Scientist: The target is bacterial ribosome-binding factor A.

Target sequence: MRPRTSGGQRPTRVAELLRQCLAEIFLNRCANPRLQSLTITDVVMSPDLKQARISYLVRGGGDPGQLGEDLRRAQGFIKQEVARAHILRVMPEIIFVADQGLEQTQRLAQLLDQVRGDAEEG

Starting nanobody, numbered sequentially along the chain: EVQLVESGGGLVRAGGSLRLSCAASLRLSGDTFYQAGWFRQDPGKEREFVAAIGLILGSTSYPDSVKGRFTISKDNARNAVYLQMNNLKPEDTAVYYCAVARRFTNSPEDYVYWGQGTQVTVSS

Here is the predicted structure of the unmutated complex.
Amino acid sequence: MRPRTSGGQRPTRVAELLRQCLAEIFLNRCANPRLQSLTITDVVMSPDLKQARISYLVRGGGDPGQLGEDLRRAQGFIKQEVARAHILRVMPEIIFVADQGLEQTQRLAQLLDQVRGDAEEG
Amino acid sequence: EVQLVESGGGLVRAGGSLRLSCAASLRLSGDTFYQAGWFRQDPGKEREFVAAIGLILGSTSYPDSVKGRFTISKDNARNAVYLQMNNLKPEDTAVYYCAVARRFTNSPEDYVYWGQGTQVTVSS
Repeated sequence: MRPRTSGGQRPTRVAELLRQCLAEIFLNRCANPRLQSLTITDVVMSPDLKQARISYLVRGGGDPGQLGEDLRRAQGFIKQEVARAHILRVMPEIIFVADQGLEQTQRLAQLLDQVRGDAEEG
Repeated sequence: EVQLVESGGGLVRAGGSLRLSCAASLRLSGDTFYQAGWFRQDPGKEREFVAAIGLILGSTSYPDSVKGRFTISKDNARNAVYLQMNNLKPEDTAVYYCAVARRFTNSPEDYVYWGQGTQVTVSS
């Protein structure tokens, strides 16, 4: 059986490296506490590696507009730190997208569980 | 699979210095490890976080108990991680373990490979 396909950067491998690199940057390289607490939920690279879509979790009570503005202002710094990691051949366009749908789905599930739990209380 | 081998431990007087080394034997499998760390353990106690270094950017983290005295570093060419320990105190006496993790973390349960440990003893 042949080994895995030929060399070169695959979008999924690059996405994982970028995910971990961004996690290190936000936790330890940023001074802004809102960026320090940002949680990355997904990174998807385009097949040509020219675009990265970064989904992040907005913490409860956080201002999504403010966090989006913080990310926009930090774009240059983030790209500089990513370049220092040498994980990419060409710097992609980095697009940050707030991930809020999961939070709403989980809240509905919690409310339904509370109703069932009260009914089953012995 | 990776094996980690610590060295550099020993007996030293209070105020002295030691440099611990952690060499990874066979190559790390691709880019699957993103953080290396040092932990220490007294007999009968849980392992205590001592230092961590991100393997992508080299960012470091320390608890207050060692901050300013201990420095973690890495040498990618030698596939090695180091802990420089200065101004050692008797309470630094412990077995020191090197470990690697698949994500940035200070929790020992997230570290997947561990060395066998090296004894550091600091006498008064």

Colleague: All the structures and outcomes we discuss are computed, and none comes from a measurement.

Scientist: What happens with G54A and S59Q, both in the nanobody's CDR2?

Colleague: The pair is predicted to weaken binding sharply relative to the starting design, our incumbent. Originally, G54 only grazes the target's E24, while S59 hydrogen-bonds to the target's E24 and N28 and rests against R29. Larger side chains may crowd this close approach, but the variant has no reliable placement on the target, and the two effects cannot be separated.

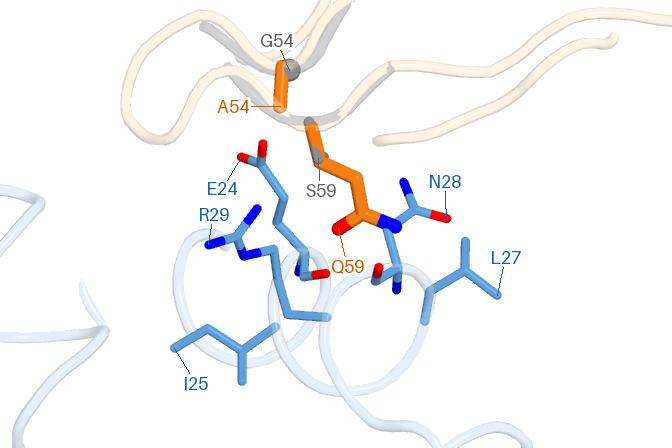
S59Q and G54A are laid onto the earlier pose near target E24, N28 and R29, with old side chains gray, new ones orange and target residues blue. The close-ups each come from a single predicted structure, whose polar contacts are dashed; the text follows the consensus of the predictions, so the two can differ.

Scientist: How about Y34R in CDR1, with I56T and L57E in CDR2?

Colleague: They are predicted to destabilize the complex severely. In the incumbent, Y34 leans on the target's Q20, I56 on Q20 and C21, and L57 nestles among C21, E24, I25, R84 and A85. No dependable pose emerges for the variant. Plausibly it gives up too much nonpolar surface, and a glutamate at 57 could repel the target's E24.

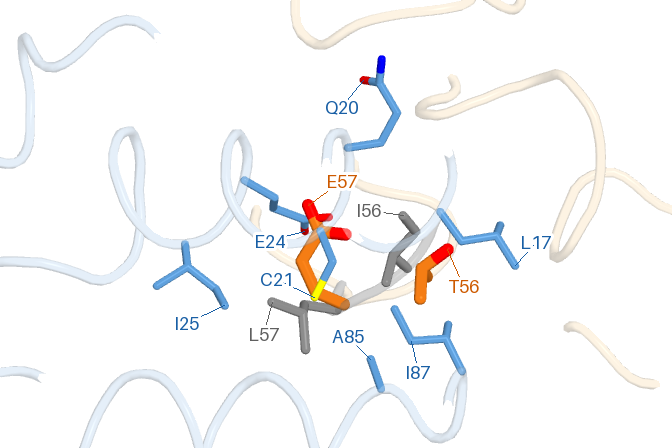
L57E and I56T are overlaid on the earlier pose beside target Q20, C21, E24 and I25.

Scientist: Suppose position 57 stays hydrophobic, with L57F, alongside R103K in CDR3?

Colleague: Predicted binding is again much weaker. R103 has only a glancing contact with the target's Q20, and lysine keeps its charge, so I suspect the phenylalanine ring fits poorly where leucine sat between the target's helices. With paired substitutions and an uncertain pose, that remains an inference.

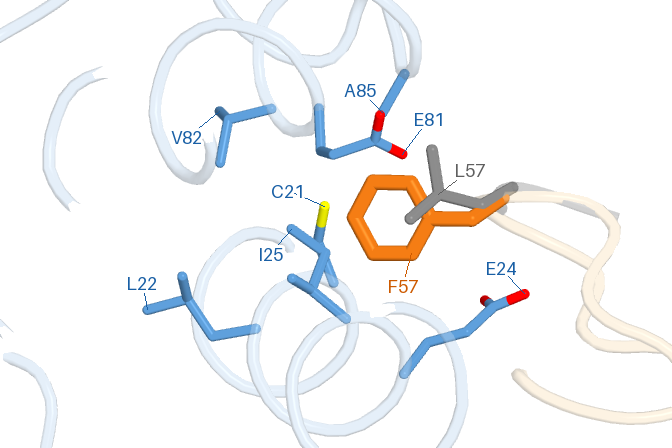
L57F is superimposed on the earlier pose among target C21, E24, I25 and A85.

Scientist: And Y34F, L57Q and F104Y together?

Colleague: That variant is predicted to destabilize the complex greatly. The incumbent's F104, in CDR3, lies against the target's L27, and both aromatic substitutions keep a ring, changing only a hydroxyl. Glutamine brings a polar amide to the site where L57 meets the target's C21 and I25, which may be the greater disturbance. The new contacts cannot be established.

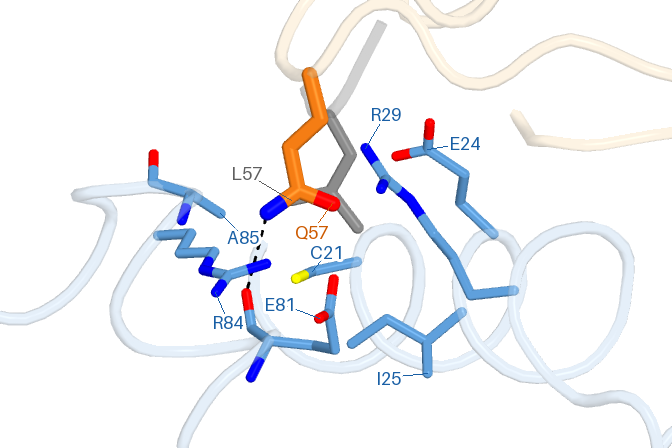
L57Q is shown with target C21, E24, I25, R84 and A85.

Scientist: What about introducing rings with I56F and R103F?

Colleague: A large loss of binding is predicted, with no convincing docked arrangement. Phenylalanine may be too bulky where I56 fits against the target's Q20 and C21. The variant also removes a charge from the nanobody at 103, so either substitution could be responsible.

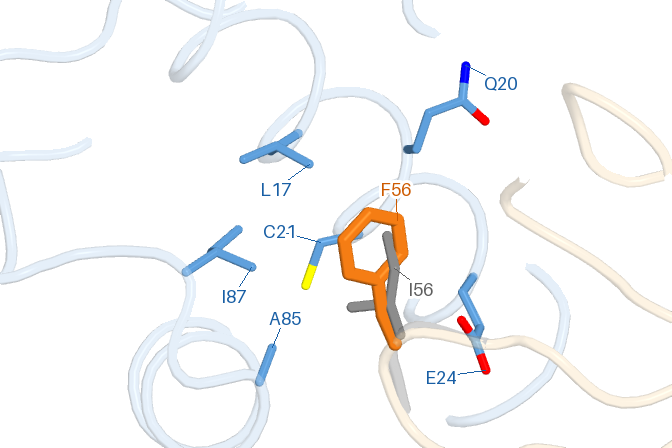
I56F is placed on the earlier pose near target L17, Q20 and C21.

Scientist: How do Y34G, L57P and F104W fare?

Colleague: They are predicted to weaken binding substantially. Glycine removes the ring that meets the target's Q20, and tryptophan enlarges the one beside L27. The backbone of the nanobody's L57 also hydrogen-bonds to the target's E24, and proline has no amide hydrogen to donate. Any of these could explain why the variant finds no clear position.

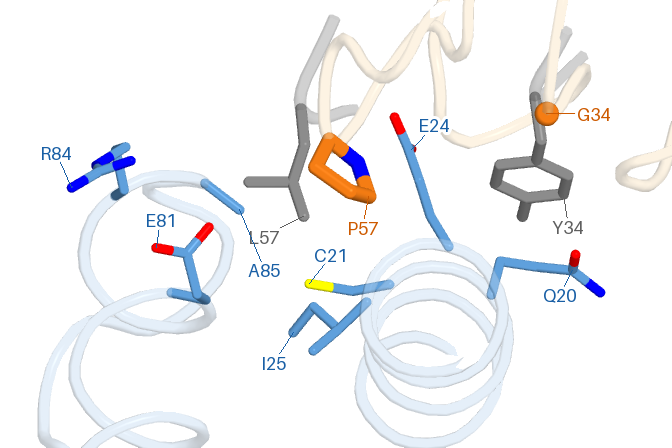
L57P and Y34G are mapped onto the earlier pose around target Q20, C21, E24 and I25.

Scientist: What does Y34R do by itself?

Colleague: Even alone, it is predicted to destabilize the complex markedly, leaving no trustworthy pose. Here we can assign the effect to one position. Tyrosine offers the target's Q20 a flat, rigid surface, and a flexible, charged arginine is apparently a poor replacement.

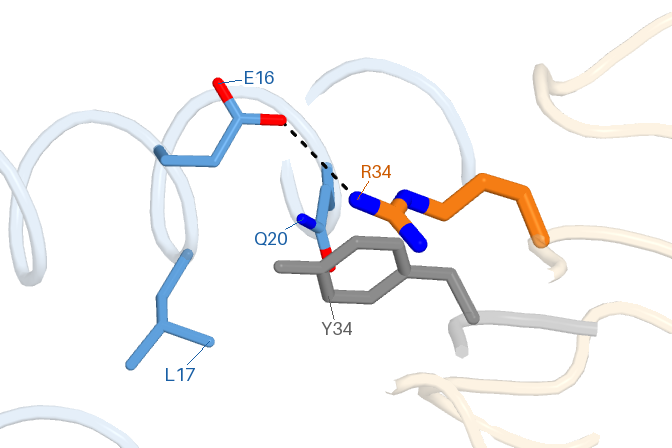
Y34R appears beside target E16, L17 and Q20.

Scientist: What comes of Y34L, S59G and R103Q?

Colleague: They are predicted to weaken binding, though less drastically. Leucine keeps nonpolar bulk at 34 without the ring, glycine removes the hydroxyl that S59 presents to the target's E24 and N28, and glutamine neutralizes 103. This pose is also unreliable, so the contacts cannot explain the milder loss.

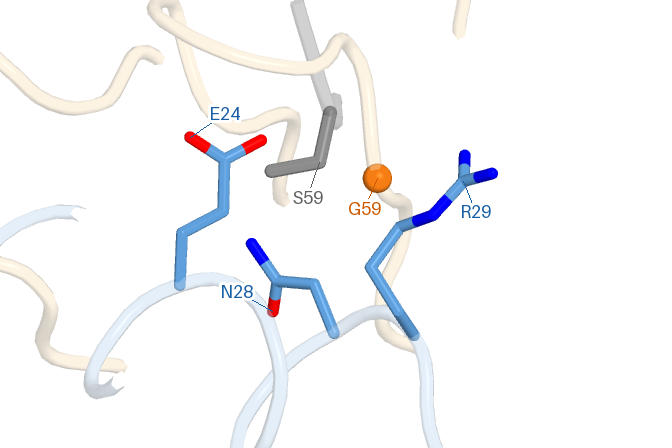
S59G is drawn with target E24, N28 and R29.

Scientist: What is the outcome for N106V, in CDR3?

Colleague: It is predicted to strengthen binding greatly and becomes the incumbent. Asparagine had no persistent contact with the target, whereas valine settles against the target's L27, a natural nonpolar partner. The nanobody's F104 also gains a backbone hydrogen bond to the target's Q20. That suggests valine helps seat the whole loop, beyond adding its own contact.

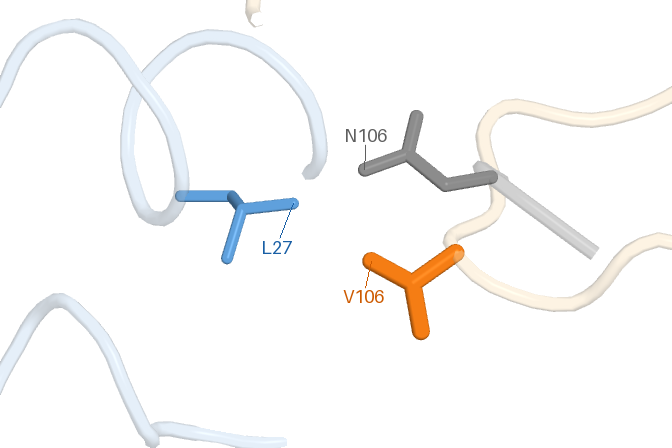
N106V is shown next to target L27.

Scientist: With V106 in place, what does L55F do in CDR2?

Colleague: It is predicted to destabilize the complex considerably. Leucine and phenylalanine both merely brush the target's E24, but elsewhere the nanobody loses the hydrogen bond from S59 to the target's N28 and the one from the F104 backbone to Q20. The ring may shift the loops, so even a peripheral residue can matter.

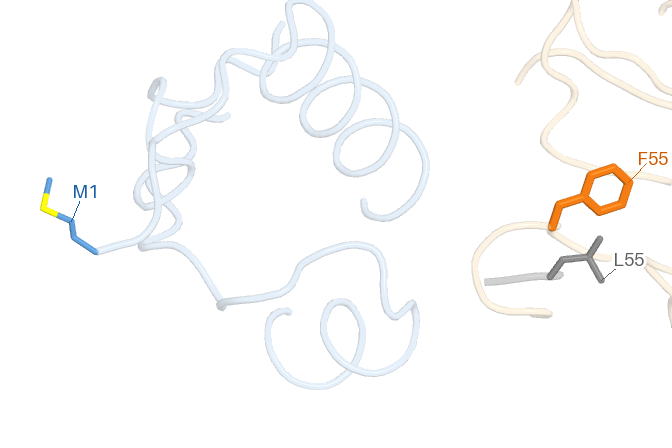
L55F is displayed with target M1.

Scientist: And L55I combined with S59V?

Colleague: Binding is predicted to be far weaker than the incumbent's, and the pose is unresolved. Valine lacks the hydroxyl that lets S59 hydrogen-bond through its side chain near the target's E24 and N28. Isoleucine branches closer to the backbone than leucine and could also disturb CDR2. Their shares are unknown.

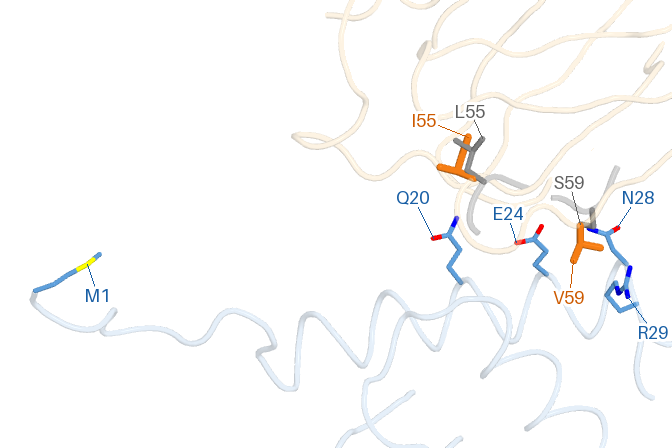
S59V and L55I are shown with target Q20, E24, N28 and R29.

Scientist: How does T32R in CDR1 work out with F104Y?

Colleague: The pair is predicted to stabilize the complex and is carried forward. Y104 keeps phenylalanine's backbone bond to the target's Q20 and its packing against A23, E24, L27 and N28, then adds a hydrogen bond to N28. The nanobody's S59 switches its hydrogen bond from N28 to the target's R29, which L57 now touches too.

Scientist: Does the arginine contribute?

Colleague: That is unclear. T32 hydrogen-bonded to the target's R13, whereas R32 puts a positive charge near that positive residue. Tyrosine looks the likelier source of the gain, but neither is tested alone. F104Y also appeared in a weaker variant, with Y34F and L57Q, which shows how little a combination tells us about each member.

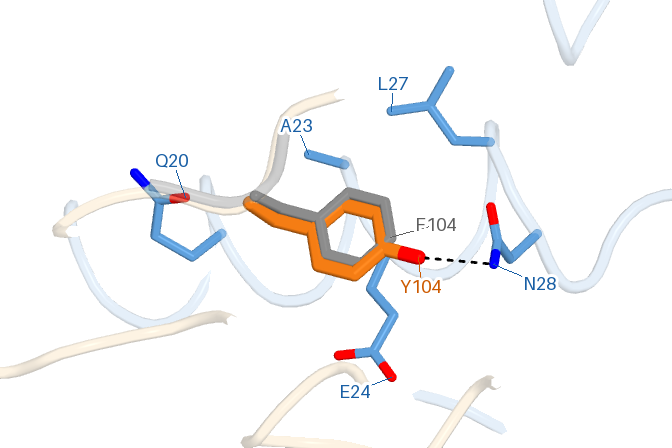
F104Y is shown by target Q20, A23, E24, L27 and N28, with the old binder laid onto the new pose.

Scientist: What about G30A in CDR1, plus Y34R and I56V?

Colleague: These are predicted to weaken binding heavily, and no credible pose remains. G30 has no lasting target contact, but the incumbent's Y34 lies against the target's L17 and Q20, and valine shortens the side chain that meets Q20 and C21. Given its earlier result alone, Y34R could suffice to explain the loss.

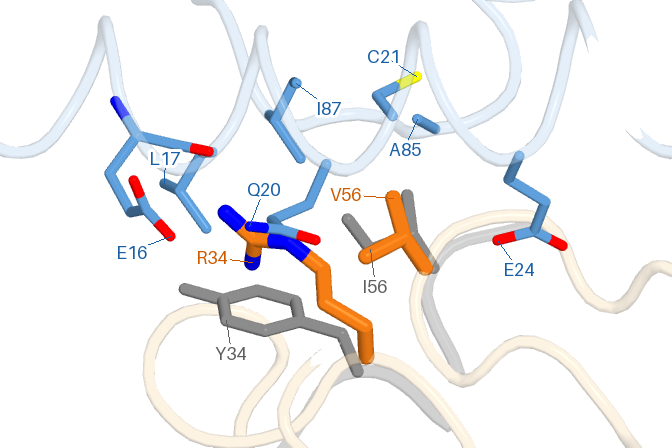
I56V and Y34R are set onto the earlier pose near target L17, Q20 and C21.

Scientist: How does G54S fare alone?

Colleague: The prediction is a strongly destabilized complex, without a well-defined pose. Glycine's faint contact with the target's E24 does not explain that. Perhaps CDR2 needs glycine's backbone freedom or has no room for a side chain there, which would also fit the variant containing G54A.

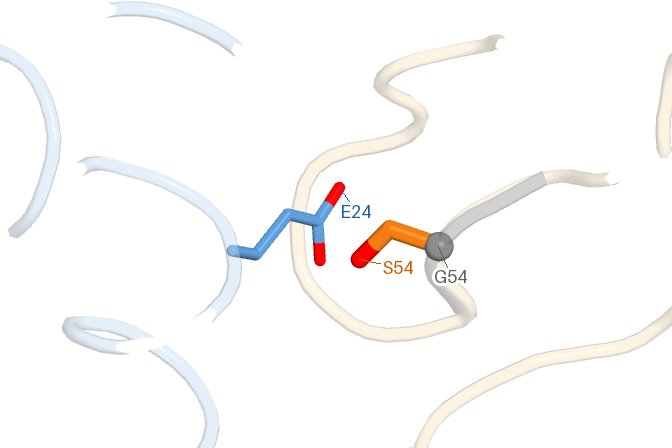
G54S is overlaid on the earlier pose beside target E24.

Scientist: And R32F with Y34R?

Colleague: Together they are predicted to weaken binding sharply. Phenylalanine removes the like charge near the target's R13, but the variant also gives up the tyrosine against L17 and Q20, and its placement is uncertain. Any benefit at 32 could be hidden by Y34R.

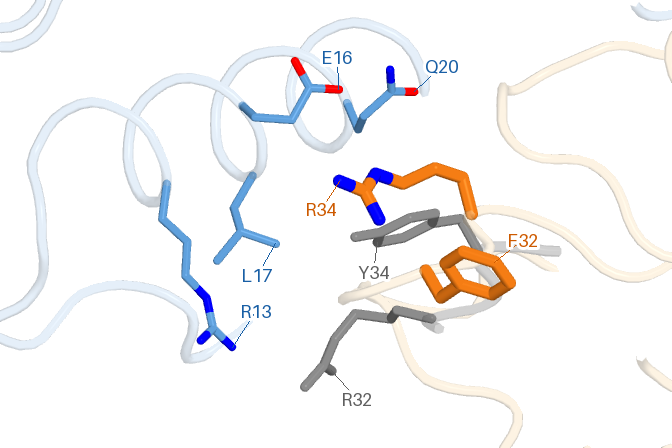
Y34R and R32F are drawn with target R13, E16, L17 and Q20.

Scientist: What happens with G30S, D31N and Q35R, all in CDR1?

Colleague: They are predicted to strengthen binding, giving a new incumbent. Q35 had no steady target contact, while the longer R35 reaches the target's N28 with a hydrogen bond. S30 just skims the target's R13, and 31 makes no stable contact before or after. Nearby, the nanobody's R32 gains a salt bridge to the target's E16, and Y34 both hydrogen-bonds to and packs against E16, although S59 stops packing against N28. CDR1 seems to settle more favorably, but no single substitution can take the credit.

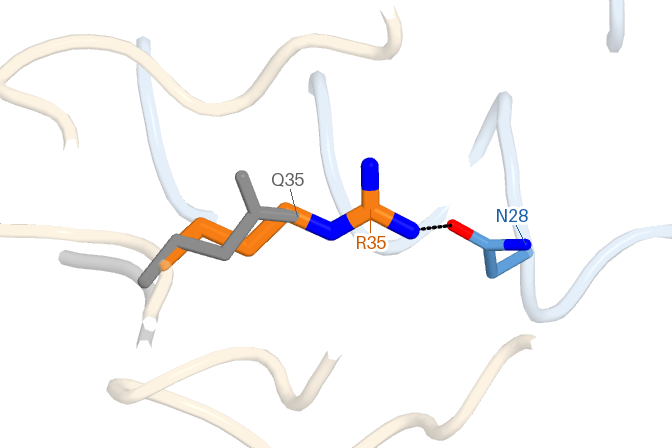
Q35R is shown with target N28.

Scientist: Which design is best overall?

Colleague: That one, carrying G30S, D31N, T32R, Q35R, F104Y and N106V. It is predicted to bind far more strongly than the starting nanobody, with a confidently modelled interface.

Final sequence: EVQLVESGGGLVRAGGSLRLSCAASLRLSSNRFYRAGWFRQDPGKEREFVAAIGLILGSTSYPDSVKGRFTISKDNARNAVYLQMNNLKPEDTAVYYCAVARRYTVSPEDYVYWGQGTQVTVSS

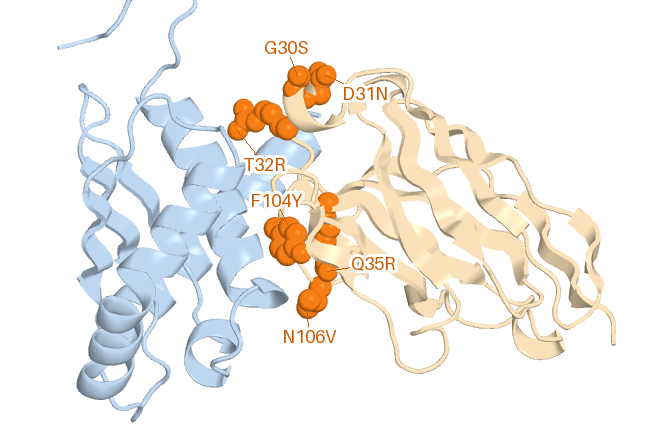
The whole final complex has the target in pale blue, the binder in pale orange and side chains that differ from the start as orange spheres.

Scientist: So what does this target want from a binder?

Colleague: The predictions favor a close fit along its helical surface, centered on the target's Q20 and E24. In the nanobody's CDR2, that means medium-sized aliphatic side chains at 56 and 57, backbone hydrogen bonds from 57 through 59 to E24, and a small hydroxyl-bearing residue at 59. In CDR3, they favor tyrosine at 104, covering the target's A23 to N28, and valine at 106. Valine gives the clearest isolated gain, though its contact with the target's L27 is not evident in the final model. In CDR1, they favor Y34 against the target's E16 and Q20, with R32 reaching E16 and R35 reaching N28, although both arginines arrive in combinations.

The clearest things to avoid are serine at 54, phenylalanine at 55 and arginine at 34, each predicted to weaken binding greatly on its own. Every variant altering the nanobody's I56, L57, S59 or R103 also fares worse, always alongside other substitutions, so the predictions favor keeping those residues without showing that each is essential.